User: What is the target, and where does the antibody sit on it?

Advisor: It is a glutathione S-transferase family protein from Pseudomonadota. The antibody Fv sits on a surface formed by several helices and their neighbouring loops. Nothing here has been measured: the structures and all effects on binding are computed predictions.

User: Here are the starting sequences.

Target: MYTLYYSPRACSLATQVILRELGQDIEIIDKSNVSNFNAINPVGSIPVLVDEGKVLTEGVAILLYVLQKHHSPMLPGDPLGYHRAVQDMLFANATMHPAYSKLFFIANNVVDEQSKLDLLHKASLRINELWQVVESRLHECDFLGGEQLSAADVLLAVYSHWGHLFAVDIKIGEHTRAMIQRVEARASFVQSLAAEQAQSCSL

Antibody: VH: QITLKESGPTLVKPTQTLTLTCTVSGFDLKSSFINWIRQPPGKALEWLGVIWLYDQKRYNAAFMSRLTITKDNSKNQVVLTMNNMDPVDTATYYCARLASESSARVLGYWGQGTLVTVSS VL: DIQMTQSPSSLSASVGDRVTITCKASQDIWKFLAWYQQKPGKAPKLLIYDASKLHTGVPDRFSGSGYGTDFTFTISSLQPEDIATYFCQQYYTLSATFGQGTKLEIK

Co-folded model of the target and the binder:
Amino acid sequence: MYTLYYSPRACSLATQVILRELGQDIEIIDKSNVSNFNAINPVGSIPVLVDEGKVLTEGVAILLYVLQKHHSPMLPGDPLGYHRAVQDMLFANATMHPAYSKLFFIANNVVDEQSKLDLLHKASLRINELWQVVESRLHECDFLGGEQLSAADVLLAVYSHWGHLFAVDIKIGEHTRAMIQRVEARASFVQSLAAEQAQSCSL
Amino acid sequence: QITLKESGPTLVKPTQTLTLTCTVSGFDLKSSFINWIRQPPGKALEWLGVIWLYDQKRYNAAFMSRLTITKDNSKNQVVLTMNNMDPVDTATYYCARLASESSARVLGYWGQGTLVTVSS
Amino acid sequence: DIQMTQSPSSLSASVGDRVTITCKASQDIWKFLAWYQQKPGKAPKLLIYDASKLHTGVPDRFSGSGYGTDFTFTISSLQPEDIATYFCQQYYTLSATFGQGTKLEIK
């Protein structure tokens, strides 16, 4: 039994989806309901995963831990396949995610409206360049993992909706949209969204 | 005081080009999101398009082949051009601005609207 | 395109009644749902945004709720001046879409 600390529709949703793909039972706890979250993770961020008392932080480290523990084909055993899986997860978490994080920072901290809109626009151009990199990878394959779902596909599918929170025009190509639709149609994804929505109603 | 006002012809013949002007005051047009929306008599509102900072634009896919939105910041004007008008395009046309330019894409300020009739 | 389906299409109620109108999105739009009031011959007037927040100057008898795909608009005690057509609108995307409207009449 895993416990996952999350925020609604945040990067922790990908962790939830991956755990459900692995057939695991999970309990989810909204970070906002935790009175001193920094005692759990001094960085103050989610996801945080608890596995029988063991506290794990950092989204990709958590994914590597669970994929290896459960012998998932999403983390291949051969050196080249392993490297590509880690590289793709880090593209999502260390490249795409920080590009989106600029939108949140600008929206929350820039006071002058014209400057805010200009900076949001410029940040969105970078995000659009990164989505073009994903699009070129998917020209030949259904997923970044080739014919099979990868953890990076799930991470990117979660991030793909964040642009709607801002006054920006995020451009995602047709192959990438098809990949996102395939990820979001999976029972694991549907169940993960339903679990987060059920928690929102009880609050 | 924030105001928007639509102006232009009230009668257009089929196949002709409609040109409507939205004249604004009380805010900086340069950085604003200005939307065009229409409402056929007795029917739902229908979003046409938006123009904003650096002349960035988005059009409703159903109209994009015959629709152009432009603006002139020095005149405080946004112009809608719609080619090849048809009687089904008879509607009240509105321009509208967002309630907040940076955070909510909800239409908080509307012009009074102008009825455009397309008939022979 | 995100489709907004509104019900009922028309409604009659008495002064003082509680009135409820619903709006359903064809996909998850989070909280990005607005409600407008439109009186005959007038432009729409924003009442509620982000599903539940009252726009400035809107009486507190108006309220909204919902998240995801299912949204509700309520008038707690109907007043004579509330005769209008009410629309929902999603703004999850730049390409806004509107519900078909609910015509509200007083008996």

How do they meet?

Advisor: With each chain numbered sequentially, heavy-chain F33 and R105 rest on target A167, and heavy-chain R58 forms a salt bridge with target D169 in the same loop. Other heavy-chain residues meet the target helix bearing Q114, D118 and H121. Light-chain D28 pairs with target R9, while light-chain W30, F32 and Y92 gather around target H161, H164 and L165. This design is our first reference, and any step that improves on the reference replaces it.

User: What does heavy-chain D28N do?

Advisor: The modelled interaction stays about the same. Aspartate only grazes target Q114, whereas asparagine lies against it and forms a hydrogen bond. That bond may simply replace one to water, for little net gain. The reference keeps D28.

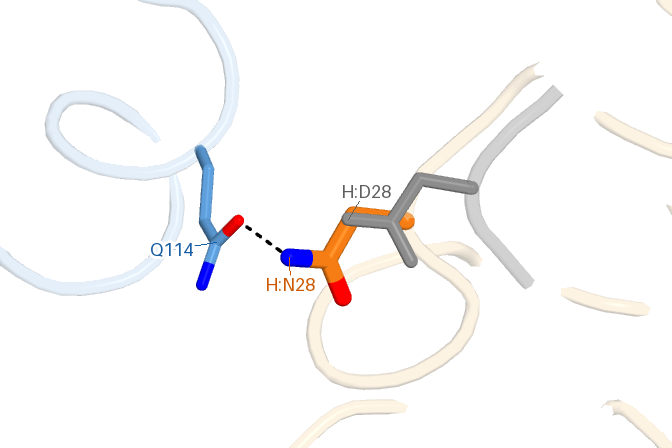
Heavy-chain D28N beside target Q114, with the old side chain in gray, the new one in orange and the target in blue. These views use one predicted model apiece and draw its polar contacts as dashes; a bond that most other predictions lack is treated as absent in the text.

User: And heavy-chain F33W?

Advisor: This makes the modelled interaction stronger. Phenylalanine covers target A167, and the larger tryptophan reaches V168 too, which probably buries more of this nonpolar patch. Elsewhere, light-chain W30 trades target L165 for H161, and heavy-chain R105 loses its hydrogen bond to the target H164 backbone. The variant becomes the reference.

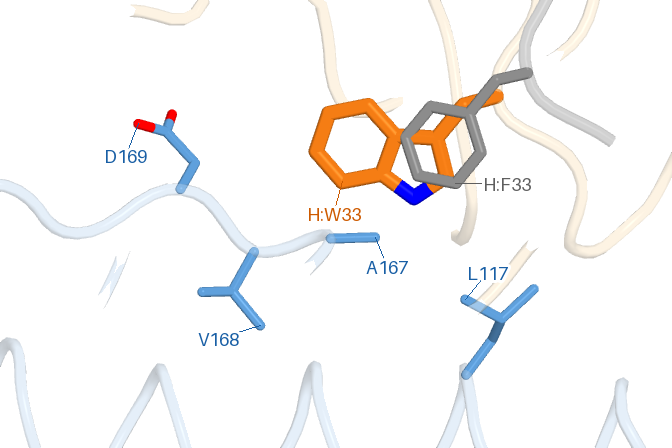
Heavy-chain F33W with target L117, A167, V168 and D169.

User: What about heavy-chain W33I with light-chain D28Y and W30E?

Advisor: The modelled interaction gets much weaker, and the reference stands. The variant cannot be placed reliably, so only the old contacts offer clues. Isoleucine has less surface for target A167 and V168, tyrosine cannot keep the salt bridge to target R9, and glutamate replaces a ring lying against target R9, H161 and W162. Any of these could contribute.

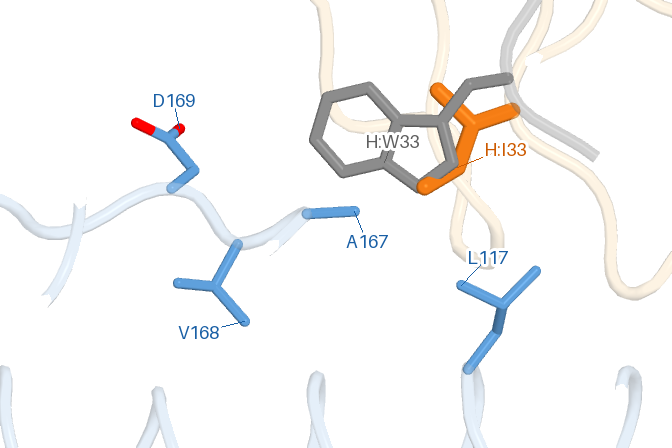
Heavy-chain W33I with target L117, A167, V168 and D169.

User: How do heavy-chain L53N and R58N fare with light-chain D28W?

Advisor: They weaken the modelled interaction greatly and are dropped. In the reference, heavy-chain L53 touches target D118 and H121, while heavy-chain R58 and light-chain D28 pair with target D169 and R9. No dependable arrangement emerges for the variant, but removing the charges behind those salt bridges is a plausible cause.

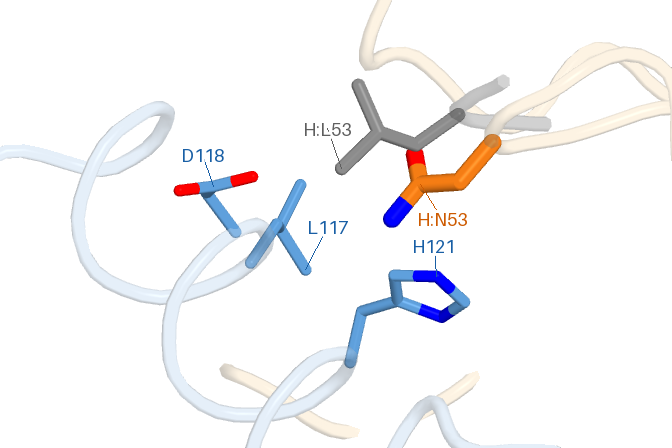
Heavy-chain L53N near target L117, D118 and H121.

User: What happens with heavy-chain Y54D and R105K?

Advisor: The modelled interaction gets stronger, and both substitutions enter the reference. Like arginine, lysine rests on target A167 and hydrogen-bonds to the V168 backbone, but it also bonds to the F166 backbone. Carbonyl oxygens suit such a positive donor. Aspartate gives up tyrosine's contact with target H121 and finds no lasting partner.

Heavy-chain Q56 now lies against target H121, and new hydrogen bonds join the heavy-chain S31 backbone to target Q114 and light-chain Y92 to target H164, although heavy-chain L53 leaves target D118. The gain cannot be assigned to either substitution alone.

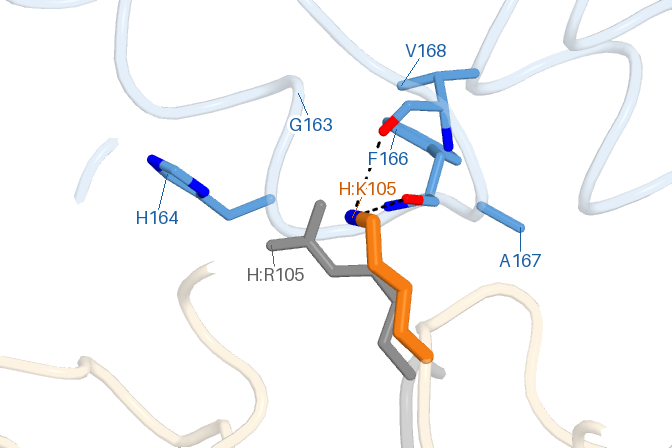
Heavy-chain R105K with target G163, H164, F166, A167 and V168.

User: And heavy-chain R58Y and K105Y with light-chain F32W?

Advisor: A far weaker modelled interaction results, so the reference is unchanged. The new contacts are too uncertain to describe. The tyrosines remove the positive charges facing target D169 and the backbone of F166 and V168, which may outweigh relieving any repulsion between heavy-chain R58 and target K171. Tryptophan might also crowd target H164 and L165, where phenylalanine fits.

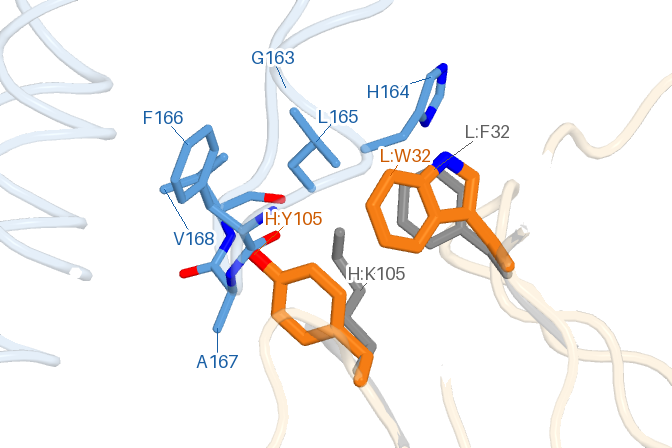
Heavy-chain K105Y and light-chain F32W, overlaid on the reference pose, beside target G163 through V168.

User: What comes of heavy-chain S31D and S32D with light-chain Y92H?

Advisor: This step leaves the modelled interaction much weaker and is not kept. Both serines hydrogen-bond to target Q114, S31 through its backbone, and the tyrosine bonds to target H161 and H164. The variant has no trustworthy placement. Adjacent aspartates might be repelled by a target helix carrying E113 and D118, and histidine has a shorter reach than tyrosine.

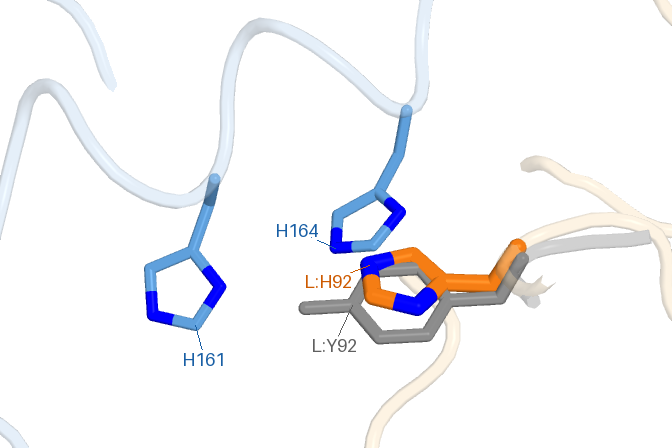
Light-chain Y92H, overlaid on the reference pose, with target H161 and H164.

User: How about heavy-chain K30S and L98W with light-chain K31I?

Advisor: The modelled interaction weakens, and the reference holds. Serine, like the lysine it replaces, only brushes target Q114, and isoleucine loses a marginal contact with target L165. Tryptophan meets target A167 more fully than leucine does, but heavy-chain S103 and K105 lose their hydrogen bonds to that loop's backbone. The added bulk may be displacing them, though this step does not isolate it.

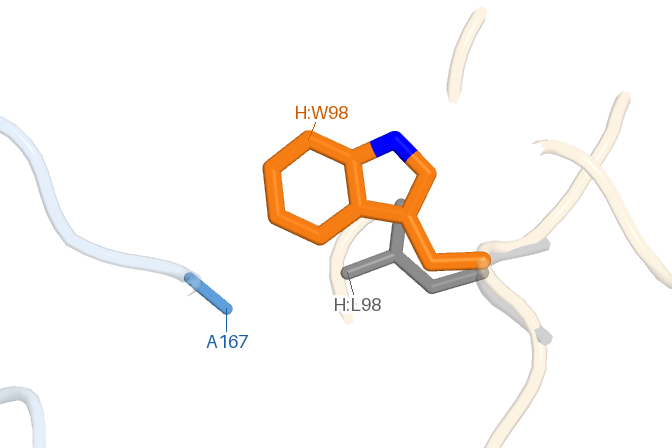
Heavy-chain L98W beside target A167.

User: What do heavy-chain S31I and S32R do?

Advisor: They make the modelled interaction much weaker, so neither is retained. Isoleucine lies against target Q114 and L117, and arginine touches L117 and forms a salt bridge with target E113. However, the hydrogen bonds from heavy-chain positions 28, 31 and 32 to target Q114 disappear, as does the backbone bond between heavy-chain S103 and target A167. The new contacts apparently cannot make up for that network.

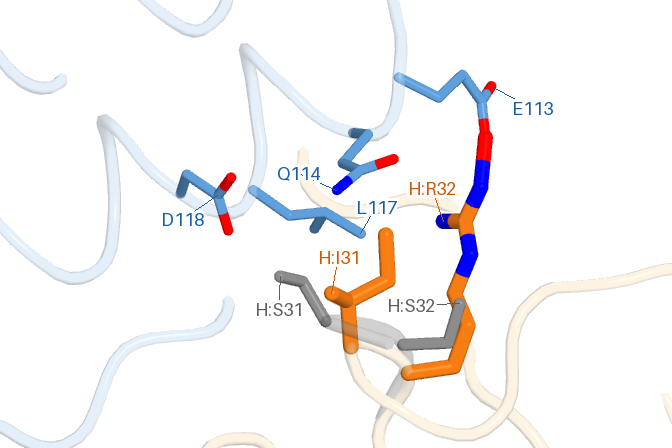
Heavy-chain S31I and S32R with target E113, Q114, L117 and D118.

User: And heavy-chain S31N and K105R with light-chain F32G?

Advisor: Together they strengthen the modelled interaction, giving a new reference. Asparagine keeps serine's backbone bond to target Q114, adds a bond to that residue's own backbone, and nestles against Q114 and L117. Arginine retains lysine's bonds to the target F166 and V168 backbone, without the packing on A167.

Glycine gives up most of phenylalanine's contact with target H164 and L165, and light-chain Y92 loses its hydrogen bonds to H164. In exchange, light-chain W30 reaches target H164, light-chain Y67 bonds to target Q197, and heavy-chain S103 meets target A107. Asparagine's fit could explain the gain, but so could these rearrangements.

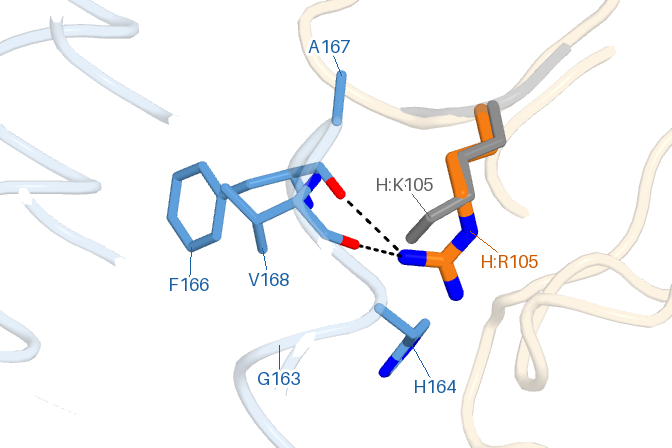
Heavy-chain K105R with target G163, H164, F166, A167 and V168.

User: What is the effect of light-chain Y92R?

Advisor: There is little change in the modelled interaction, and Y92 stays. Arginine still leans on target H164, but loses the hydrogen bond to H161 and brings a positive charge near target R9. Light-chain Y67 also loses its bond to target Q197. New contacts from heavy-chain N31 to target Q114 and heavy-chain R105 to target H164 may compensate.

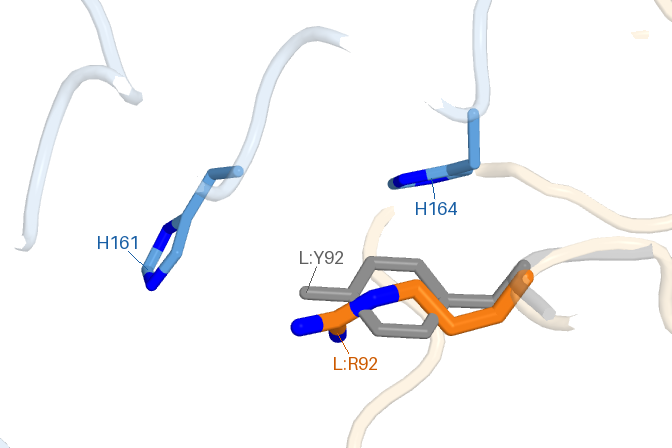
Light-chain Y92R with target H161 and H164.

User: What about heavy-chain L98V, A104M and R105Y?

Advisor: The modelled interaction becomes far weaker, and all are discarded. No reliable complex is predicted. The leucine and alanine only skim the target around A167, whereas arginine bonds to the target F166 and V168 backbone. Tyrosine probably cannot reproduce those bonds, and methionine may lack room.

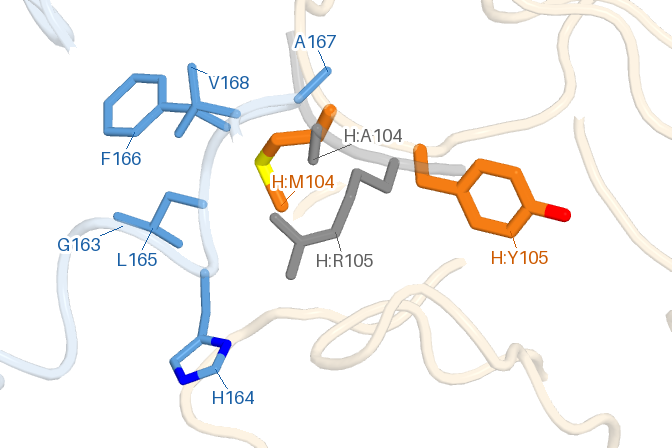
Heavy-chain R105Y and A104M, overlaid on the reference pose, beside target G163 through V168.

User: How do heavy-chain W33L, W52L and A104K fare?

Advisor: The modelled interaction is weaker, so the reference remains. L33 touches target L117 and A167 but misses V168, and L52 keeps little of tryptophan's contact with target D169. K104, like alanine, scarcely meets the target. Heavy-chain L53 and D54 gain contacts with target D118 and H121, while heavy-chain D28 and N31 lose hydrogen bonds to target Q114. The smaller side chains may let the heavy chain settle differently.

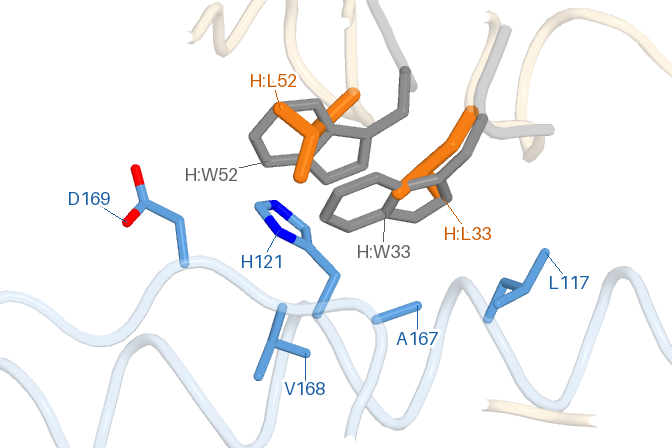
Heavy-chain W33L and W52L with target L117, H121, A167, V168 and D169.

User: And heavy-chain W33F and R58H with light-chain W30Q?

Advisor: These weaken the modelled interaction sharply and are not carried forward. The variant's position on the target is uncertain. Phenylalanine reverses the earlier gain at position 33, mostly neutral histidine is a poor salt-bridge partner for target D169, and glutamine lacks the broad ring that spans target R9, W162, H164 and L165. Their separate costs are unknown.

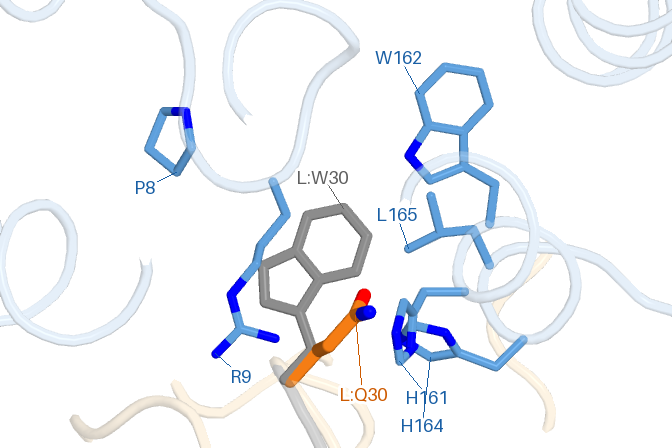
Light-chain W30Q, overlaid on the reference pose, with target P8, R9, H161, W162, H164 and L165.

User: Which design is best overall?

Advisor: It is the one carrying heavy-chain S31N, F33W and Y54D and light-chain F32G, with heavy-chain position 105 back at arginine. Its modelled interaction is much stronger than the starting design's, and its interface is predicted with confidence.

Its sequence is: VH: QITLKESGPTLVKPTQTLTLTCTVSGFDLKNSWINWIRQPPGKALEWLGVIWLDDQKRYNAAFMSRLTITKDNSKNQVVLTMNNMDPVDTATYYCARLASESSARVLGYWGQGTLVTVSS VL: DIQMTQSPSSLSASVGDRVTITCKASQDIWKGLAWYQQKPGKAPKLLIYDASKLHTGVPDRFSGSGYGTDFTFTISSLQPEDIATYFCQQYYTLSATFGQGTKLEIK

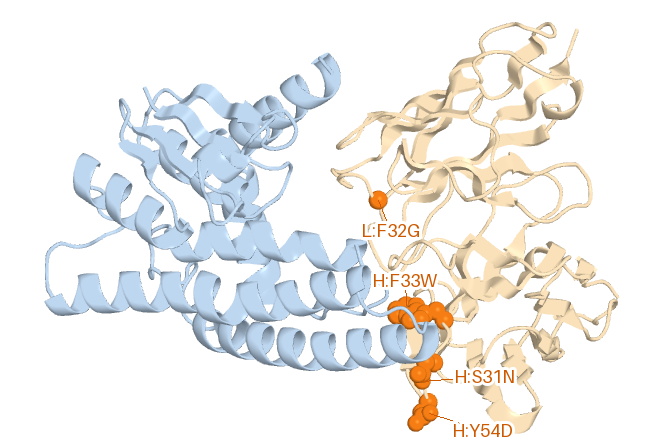
The whole final complex, with the target in pale blue, the antibody in pale orange and side chains that differ from the start as orange spheres.

User: What does this target want from a binder?

Advisor: The predictions favor a broad aromatic side chain over target A167 and V168, and tryptophan at heavy-chain 33 is the only gain traced to a single substitution. The other preferences are inferred from combined changes. Around the same loop, they point to heavy-chain W52 and R58 for target D169, and arginine or lysine at heavy-chain 105 for the target F166 and V168 backbone. Target Q114 appears to suit small, neutral hydrogen-bonding residues such as heavy-chain N31 and S32. Target R9 is matched by acidic light-chain D28 and aromatic W30.

There is some latitude: the best design does without rings at heavy-chain 54 and light-chain 32, and light-chain 92 tolerates arginine. The predictions disfavor combinations that remove the salt bridges to target R9 or D169, shrink the interface tryptophans, put charges at heavy-chain 31 and 32, add bulk at heavy-chain 98 or 104, or place tyrosine at heavy-chain 105.